# Minibinder design against a mycobacterial Asp23/Gls24 protein

The target was an Asp23/Gls24 family envelope stress response protein from Mycobacteriaceae.

Target sequence: MAEIGPDVDPGERGRLTVRNRAVERITEAAALHAPGVHRHGSGLGRLAGRELPRIDVDVAGDRVRADVEVAVEWGRPLADTAAAVRREITDALTHHGGLVVDGVRVHVAAVIPPSAQPQRSVT

Starting binder sequence: MLISIEQDEDGRWRVFDRDRGEEPLGANPDPTNAHRQALEKLVETYDPRVVRSLLPHFPEAVRRYARERHGLEAP

Predicted structure:
Amino acid sequence: MAEIGPDVDPGERGRLTVRNRAVERITEAAALHAPGVHRHGSGLGRLAGRELPRIDVDVAGDRVRADVEVAVEWGRPLADTAAAVRREITDALTHHGGLVVDGVRVHVAAVIPPSAQPQRSVT
Amino acid sequence: MLISIEQDEDGRWRVFDRDRGEEPLGANPDPTNAHRQALEKLVETYDPRVVRSLLPHFPEAVRRYARERHGLEAP
Repeated sequence: MAEIGPDVDPGERGRLTVRNRAVERITEAAALHAPGVHRHGSGLGRLAGRELPRIDVDVAGDRVRADVEVAVEWGRPLADTAAAVRREITDALTHHGGLVVDGVRVHVAAVIPPSAQPQRSVT
Repeated sequence: MLISIEQDEDGRWRVFDRDRGEEPLGANPDPTNAHRQALEKLVETYDPRVVRSLLPHFPEAVRRYARERHGLEAP
């Protein structure tokens, strides 16, 4: 009967997967915290690549790079929203993730009509 | 939507026409300048009603520029 040796540690590979998934969750939550960012393409859109926010992180040691695609509500200046997303992600990964953020790329991939839900009040 | 925008890892802004390929309509470290560049190309390419519909997504300085230089106001 084959023995499972300690030379190859499945726990270490599982640890890396859990860490990346935790970083993805932090990044997603930060993106959704930015004003005007909404979930888009809910359900089983993964195969079609349509679910937003789309989070892609590369974690190496204590460093991270993030590539984020978001959906934003109609009528907001896109640059203001993208800058807010970048700021939220950088702050969250630094403070909650304990990571050095090497880079954040933000792409506004979709603009969705305002829902019946109220938008944030001006001024 | 006709346009999309990204800010790359270095903070540089690019504005794209989603229907017209991979070259940005505008690219600049300053988002106002990137959008102004894009606006000029959109005005050359599209009906004013189309361009006007995009203006709520532009920085305020570019909306003012559009009004002053092209007579375009957001709806």

All structures and effects on binding described here were computational predictions, and none was measured.

## The binder's first strand and the loop beyond it

Trial 1 put arginine in place of Glu9 and valine in place of Pro56 in the starting binder. Glu9, in a loop, had formed a salt bridge with target Arg65, while Pro56, in the second helix, had rested on target Gly75. Together the changes are expected to enhance affinity, and this design became the reference, the best so far and the basis for further changes. Arg9 paired with target Asp67 despite lying near Arg65, and Val56 also reached target Trp74. Either the new charge pairing or the added nonpolar contact may have helped.

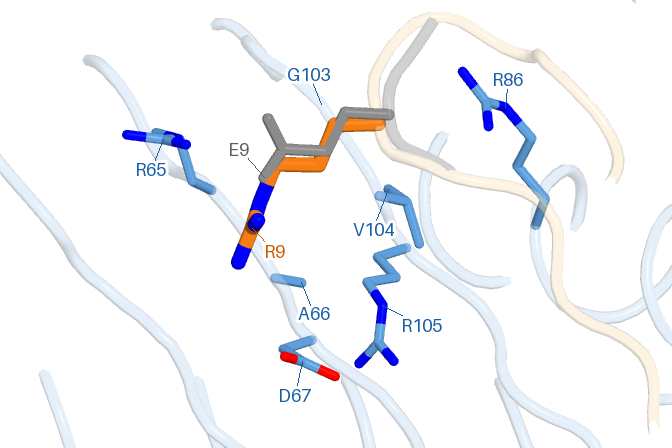
Arginine (orange) in place of Glu9 (gray), with target residues including Arg65, Asp67 and Arg86 in blue. These views use one predicted model apiece and draw its polar contacts as dashes; a bond that most other predictions lack is treated as absent in the text.

Trial 2 introduced phenylalanine in place of Ile5 and valine in place of Arg9, the partner of target Asp67. Ile5, on the first strand, had nestled against target Leu78, Ala79 and Val108, sharing a backbone hydrogen bond with Val108. This pair is expected to reduce affinity greatly. The binder could no longer be placed reliably, so its contacts were unknown. The ring may have been too bulky, or the loss of arginine may have mattered.

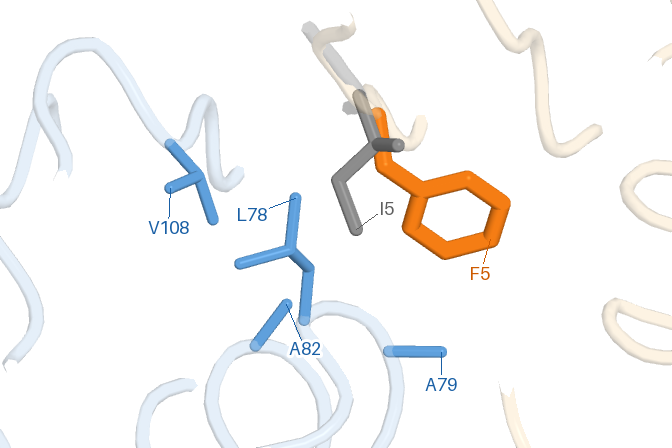
Phenylalanine in place of Ile5, overlaid on the reference pose beside target Leu78, Ala79 and Val108.

In trial 3, the strand took tyrosine in place of Glu6 and leucine in place of Gln7. Glu6 had made a salt bridge with target Arg105 and touched His107; Gln7 had lain against target Arg86. A reduction in affinity is expected. Tyr6 contacted target Arg105 and His107, and Leu7 added Ala82, but binder Ile5 and Asp8 each lost a hydrogen bond. The new side chains possibly disturbed how their neighbours sat.

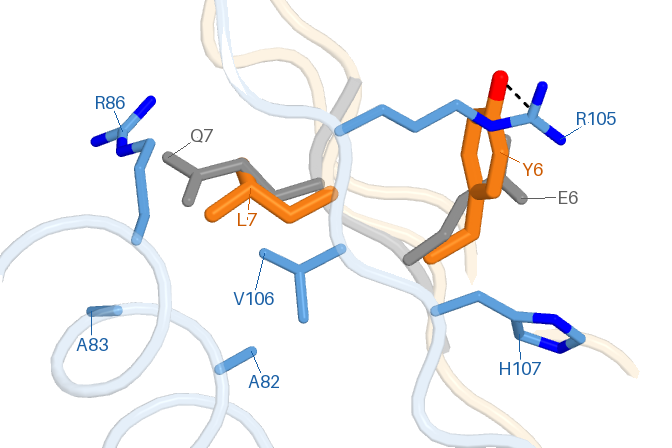
Tyrosine in place of Glu6 and leucine in place of Gln7, with target Ala82, Arg86, Arg105 and His107.

Trial 4 used tyrosine in place of both Ser4 and Val56. The serine had only grazed target His107 and Val108, whereas the valine had leaned on target Trp74 and Gly75. The changes are expected to reduce affinity sharply. No dependable binding arrangement emerged, perhaps because one or both sites lacked room for an aromatic ring.

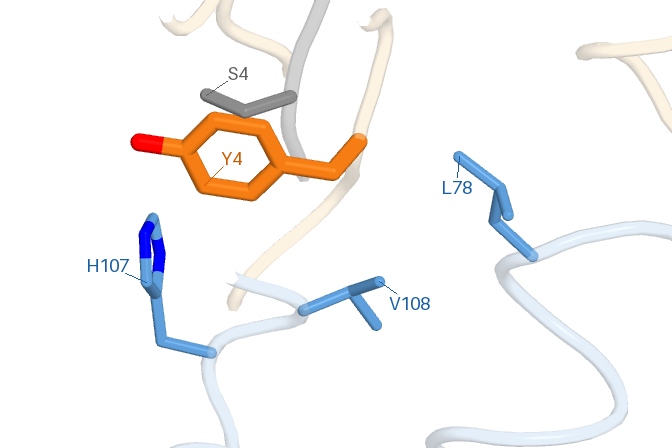
Tyrosine in place of Ser4, overlaid on the reference pose near target Leu78, His107 and Val108.

Trial 5 combined valine in place of the lightly engaged Ser4 with glutamate in place of Arg9, which had contacted target Arg65, Asp67, Arg86, Gly103 and Arg105. Relative to the reference, this is expected to reduce affinity. Val4 met target His107 and Ala109, and Glu9 regained its salt bridge with Arg65, but the binder shifted and its Gln7 lost a backbone hydrogen bond to target Val106. Weaker strand pairing may have outweighed the new contacts.

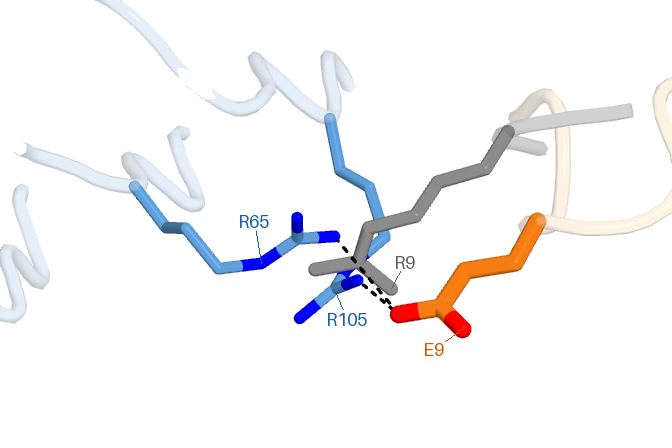
Glutamate in place of Arg9 near target Arg65 and Arg105, with the earlier binder overlaid on the new pose.

## Both binder strands and the residues around them

Trial 6 brought arginine in place of both Glu6, the salt-bridge partner of target Arg105, and Gly11, a second-strand residue that had brushed target Arg86. The substitutions are expected to reduce affinity. Arg6 lay against target Arg105 and His107, and Arg11 against target Arg86. Repulsion between positive charges was a plausible cause, even though binder Asp8 gained a salt bridge with Arg105.

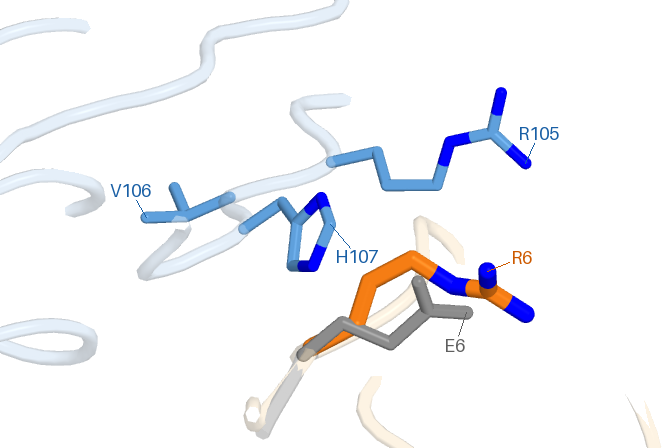
Arginine in place of Glu6, with target Arg105, Val106 and His107.

The sole change in trial 7 was methionine in place of Trp13, which had extended from the second strand over target Ala79, Ala82 and Ala83. It is expected to reduce affinity. Met13 reached only Ala79, and binder Ile5 lost its own contact with that residue. The small alanines probably left a shallow surface on the target helix that a broad ring covered better than a thin, flexible chain.

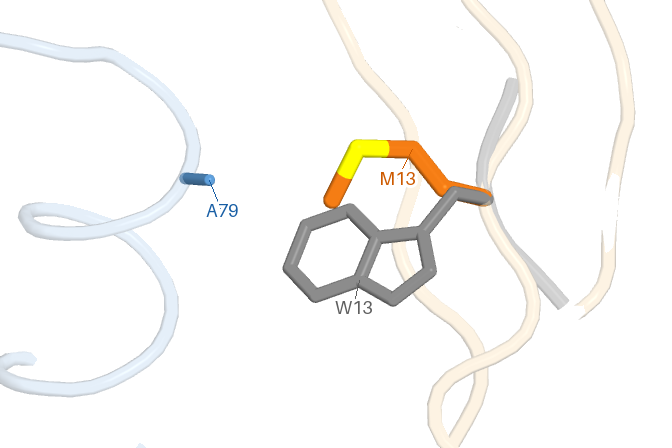
Methionine in place of Trp13 beside target Ala79, with the earlier binder overlaid on the new pose.

Trial 8 paired valine in place of Ser4, at the fringe of target His107 and Val108, with arginine in place of Glu6, which had bridged to target Arg105. Here a large reduction in affinity is expected. The binder's position became uncertain. Both changes had appeared in unfavorable pairs before, and repulsion from Arg105 may have contributed, but no contacts were available to explain the size of the loss.

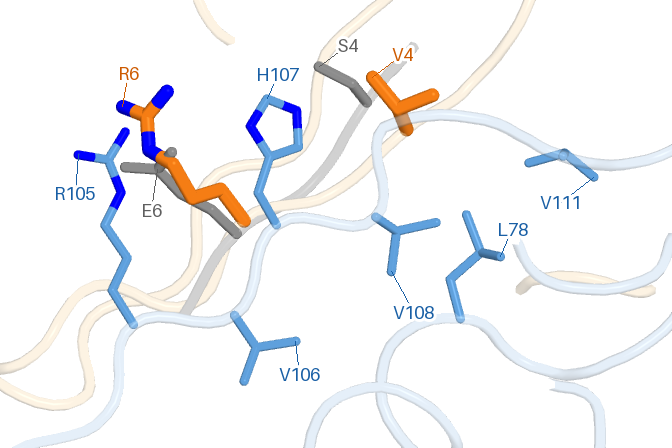
Valine in place of Ser4 and arginine in place of Glu6, with target Arg105, His107 and Val108.

Trial 9 set methionine in place of Ser4 and arginine in place of Gly11, where the old residues had scarcely reached the target's strand and Arg86, respectively. The combination is expected to reduce affinity. Met4 spread over target Glu69, His107, Val108 and Ala109, while Arg11 found no lasting partner. Binder Met1 left target Val111, and binder Ile5 and Arg9 each lost a hydrogen bond, so the local gain seemed to carry costs elsewhere.

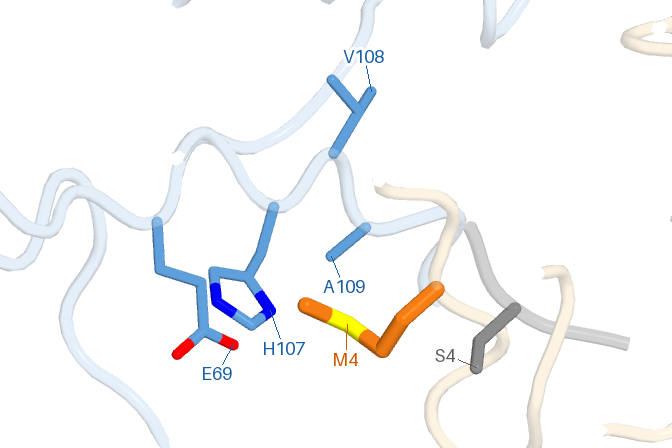
Methionine in place of Ser4, with target Glu69, His107, Val108 and Ala109.

Trial 10 tested glutamate in place of Gly11 and, in the binder's first helix, phenylalanine in place of Pro31. The old residues had made only glancing contact with target Arg86 and Ala79, respectively. Affinity is expected to be greatly reduced, and the complex could not be modelled with confidence. Glycine and proline often set local backbone shape, so replacing either may have disturbed the binder's fold.

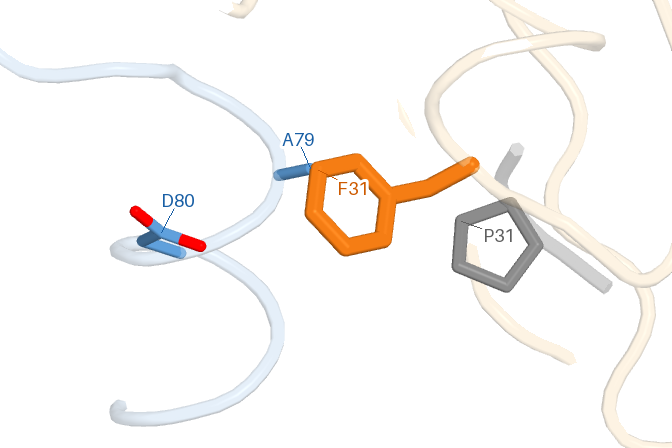
Phenylalanine in place of Pro31, with target Ala79 and Asp80.

## The surface around target Arg105 and Val108

Trial 11 placed glutamate in place of Asp8, whose backbone had hydrogen-bonded to target Arg86. This is expected to leave affinity essentially unchanged, and the reference kept aspartate. Glu8 preserved the bond, which did not involve its side chain, and added a salt bridge with target Arg105. Surface charge pairs often yield little because water competes for both partners, which may have applied here.

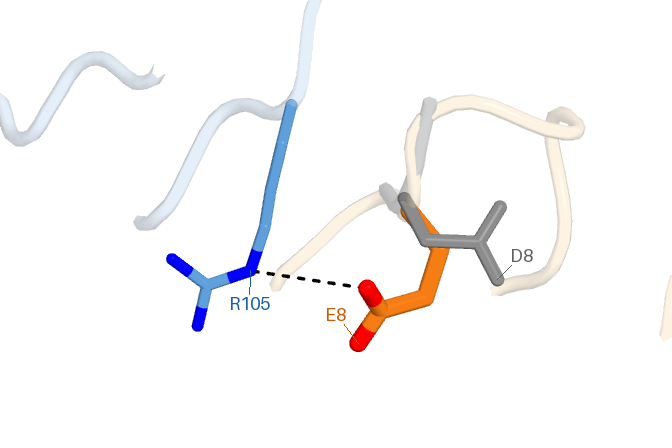
Glutamate in place of Asp8, with target Arg105.

Trial 12 had isoleucine in place of Glu6, the residue that had paired with target Arg105 and touched His107. The change is expected to enhance affinity, and it was carried into the new reference. Ile6 packed against both target residues, while binder Asp8 took over the salt bridge and binder Arg14 now lay near Arg105. A compact, uncharged, beta-branched residue probably suited this strand position, consistent with the poorer results of pairs containing the larger tyrosine or arginine.

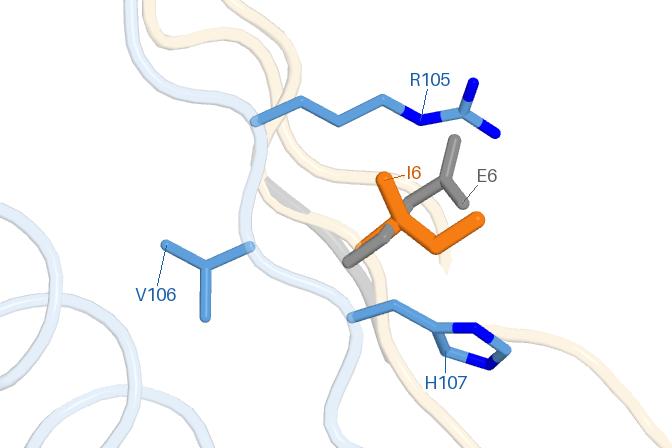
Isoleucine in place of Glu6, with target Arg105, Val106 and His107.

In trial 13, the loop received lysine in place of Arg9 and serine in place of Asp10. Arg9, no longer bridged to target Asp67, had lain along target Gly103, Val104 and Arg105 with its backbone bonded to Arg86, which Asp10 had just skimmed. These changes are expected to reduce affinity substantially. No trustworthy pose was found. Lysine may have lacked the packing surface of arginine's flat tip, or Asp10 may have supported the loop.

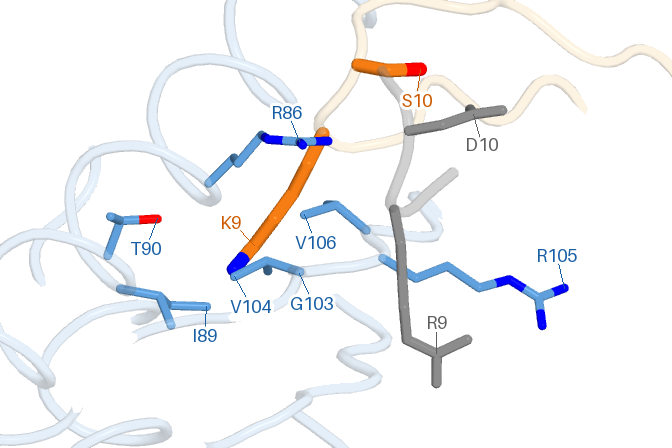
Lysine in place of Arg9 and serine in place of Asp10, overlaid on the reference pose near target Arg86, Gly103, Val104 and Arg105.

Trial 14 joined alanine in place of Ser4, still marginal at target His107 and Val108, with histidine in place of Ile5, which had sat among target Leu78, Ala79 and Val108. A steep reduction in affinity is expected. The prediction gave the binder no secure placement. As with phenylalanine, a ring at position 5, this time polar, may have fitted the aliphatic patch poorly, although neither was tried alone.

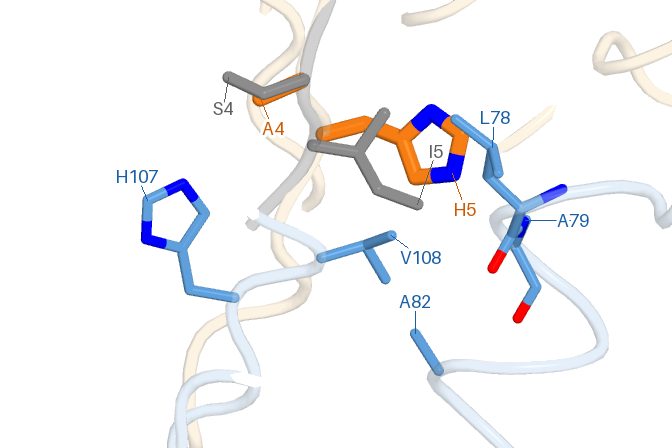
Alanine in place of Ser4 and histidine in place of Ile5, overlaid on the reference pose near target Leu78, Ala79, His107 and Val108.

## The binder's second helix and the target's Trp74 loop

Trial 15 put glutamate in place of Arg14, which had been close to target Arg105, and asparagine in place of His57. The histidine had touched target Trp74, Gly75 and Leu78 and hydrogen-bonded to the backbones of Arg76 and Leu78. The pair is expected to enhance affinity, and both changes entered the reference. Glu14 made no persistent target contact, while Asn57 bonded to the Gly75 backbone and kept its hold on Leu78. Relief of charge repulsion, a better hydrogen-bond fit, or both could have explained the gain.

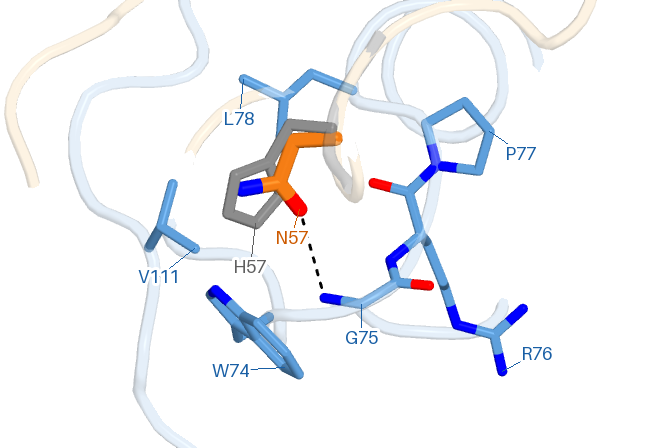
Asparagine in place of His57, with target Trp74, Gly75, Arg76 and Leu78.

Trial 16 introduced leucine in place of Met1, which had rested on target Val111, and tyrosine in place of Asn57, the partner of target Gly75 and Leu78. They are expected to reduce affinity by a wide margin. Leu1 still touched Val111. Tyr57 lost the Gly75 bond, but bonded to target Trp74 and contacted Leu78 and Val111. The lost bond or the added bulk may have mattered, though the contacts did not explain so large a drop.

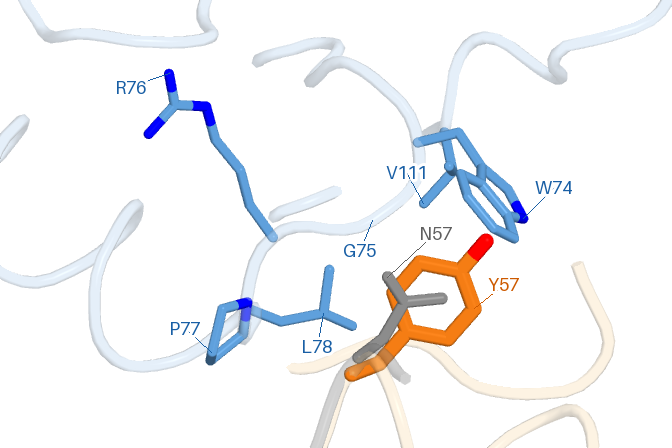
Tyrosine in place of Asn57, with target Trp74, Gly75, Leu78 and Val111.

## The interface as a whole

The best design came from trial 15. Its changes, to Ile6, Arg9, Glu14, Val56 and Asn57, are together expected to enhance affinity greatly over the start, and its interface was predicted with confidence.

Final binder sequence: MLISIIQDRDGRWEVFDRDRGEEPLGANPDPTNAHRQALEKLVETYDPRVVRSLLVNFPEAVRRYARERHGLEAP

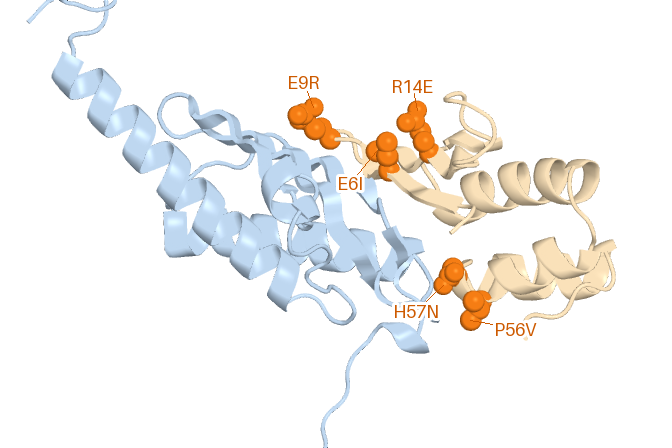
The final complex, with the target in pale blue, the binder in pale orange and the changed side chains as orange spheres.

The predictions favored a binder strand whose backbone paired with target Val106 and Val108, carrying branched aliphatic residues at positions 5 and 6. They also favored a broad aromatic residue at binder position 13 over the target's helical alanines, arginine at 9, and either acidic residue at 8. At the target's Trp74 loop, the preferred binder offered a small nonpolar residue at 56 and a compact hydrogen-bonding one at 57. Only positions 6, 8 and 13 were changed alone, so the other preferences were less certain.

The predictions disfavored designs with rings at binder position 5, tyrosine at 56 or 57, positive charge at 6 or 14 near target Arg105, or replacements for the binder's small Ser4 and Gly11. Added side-chain contact generally did not pay when backbone hydrogen bonds were lost with it.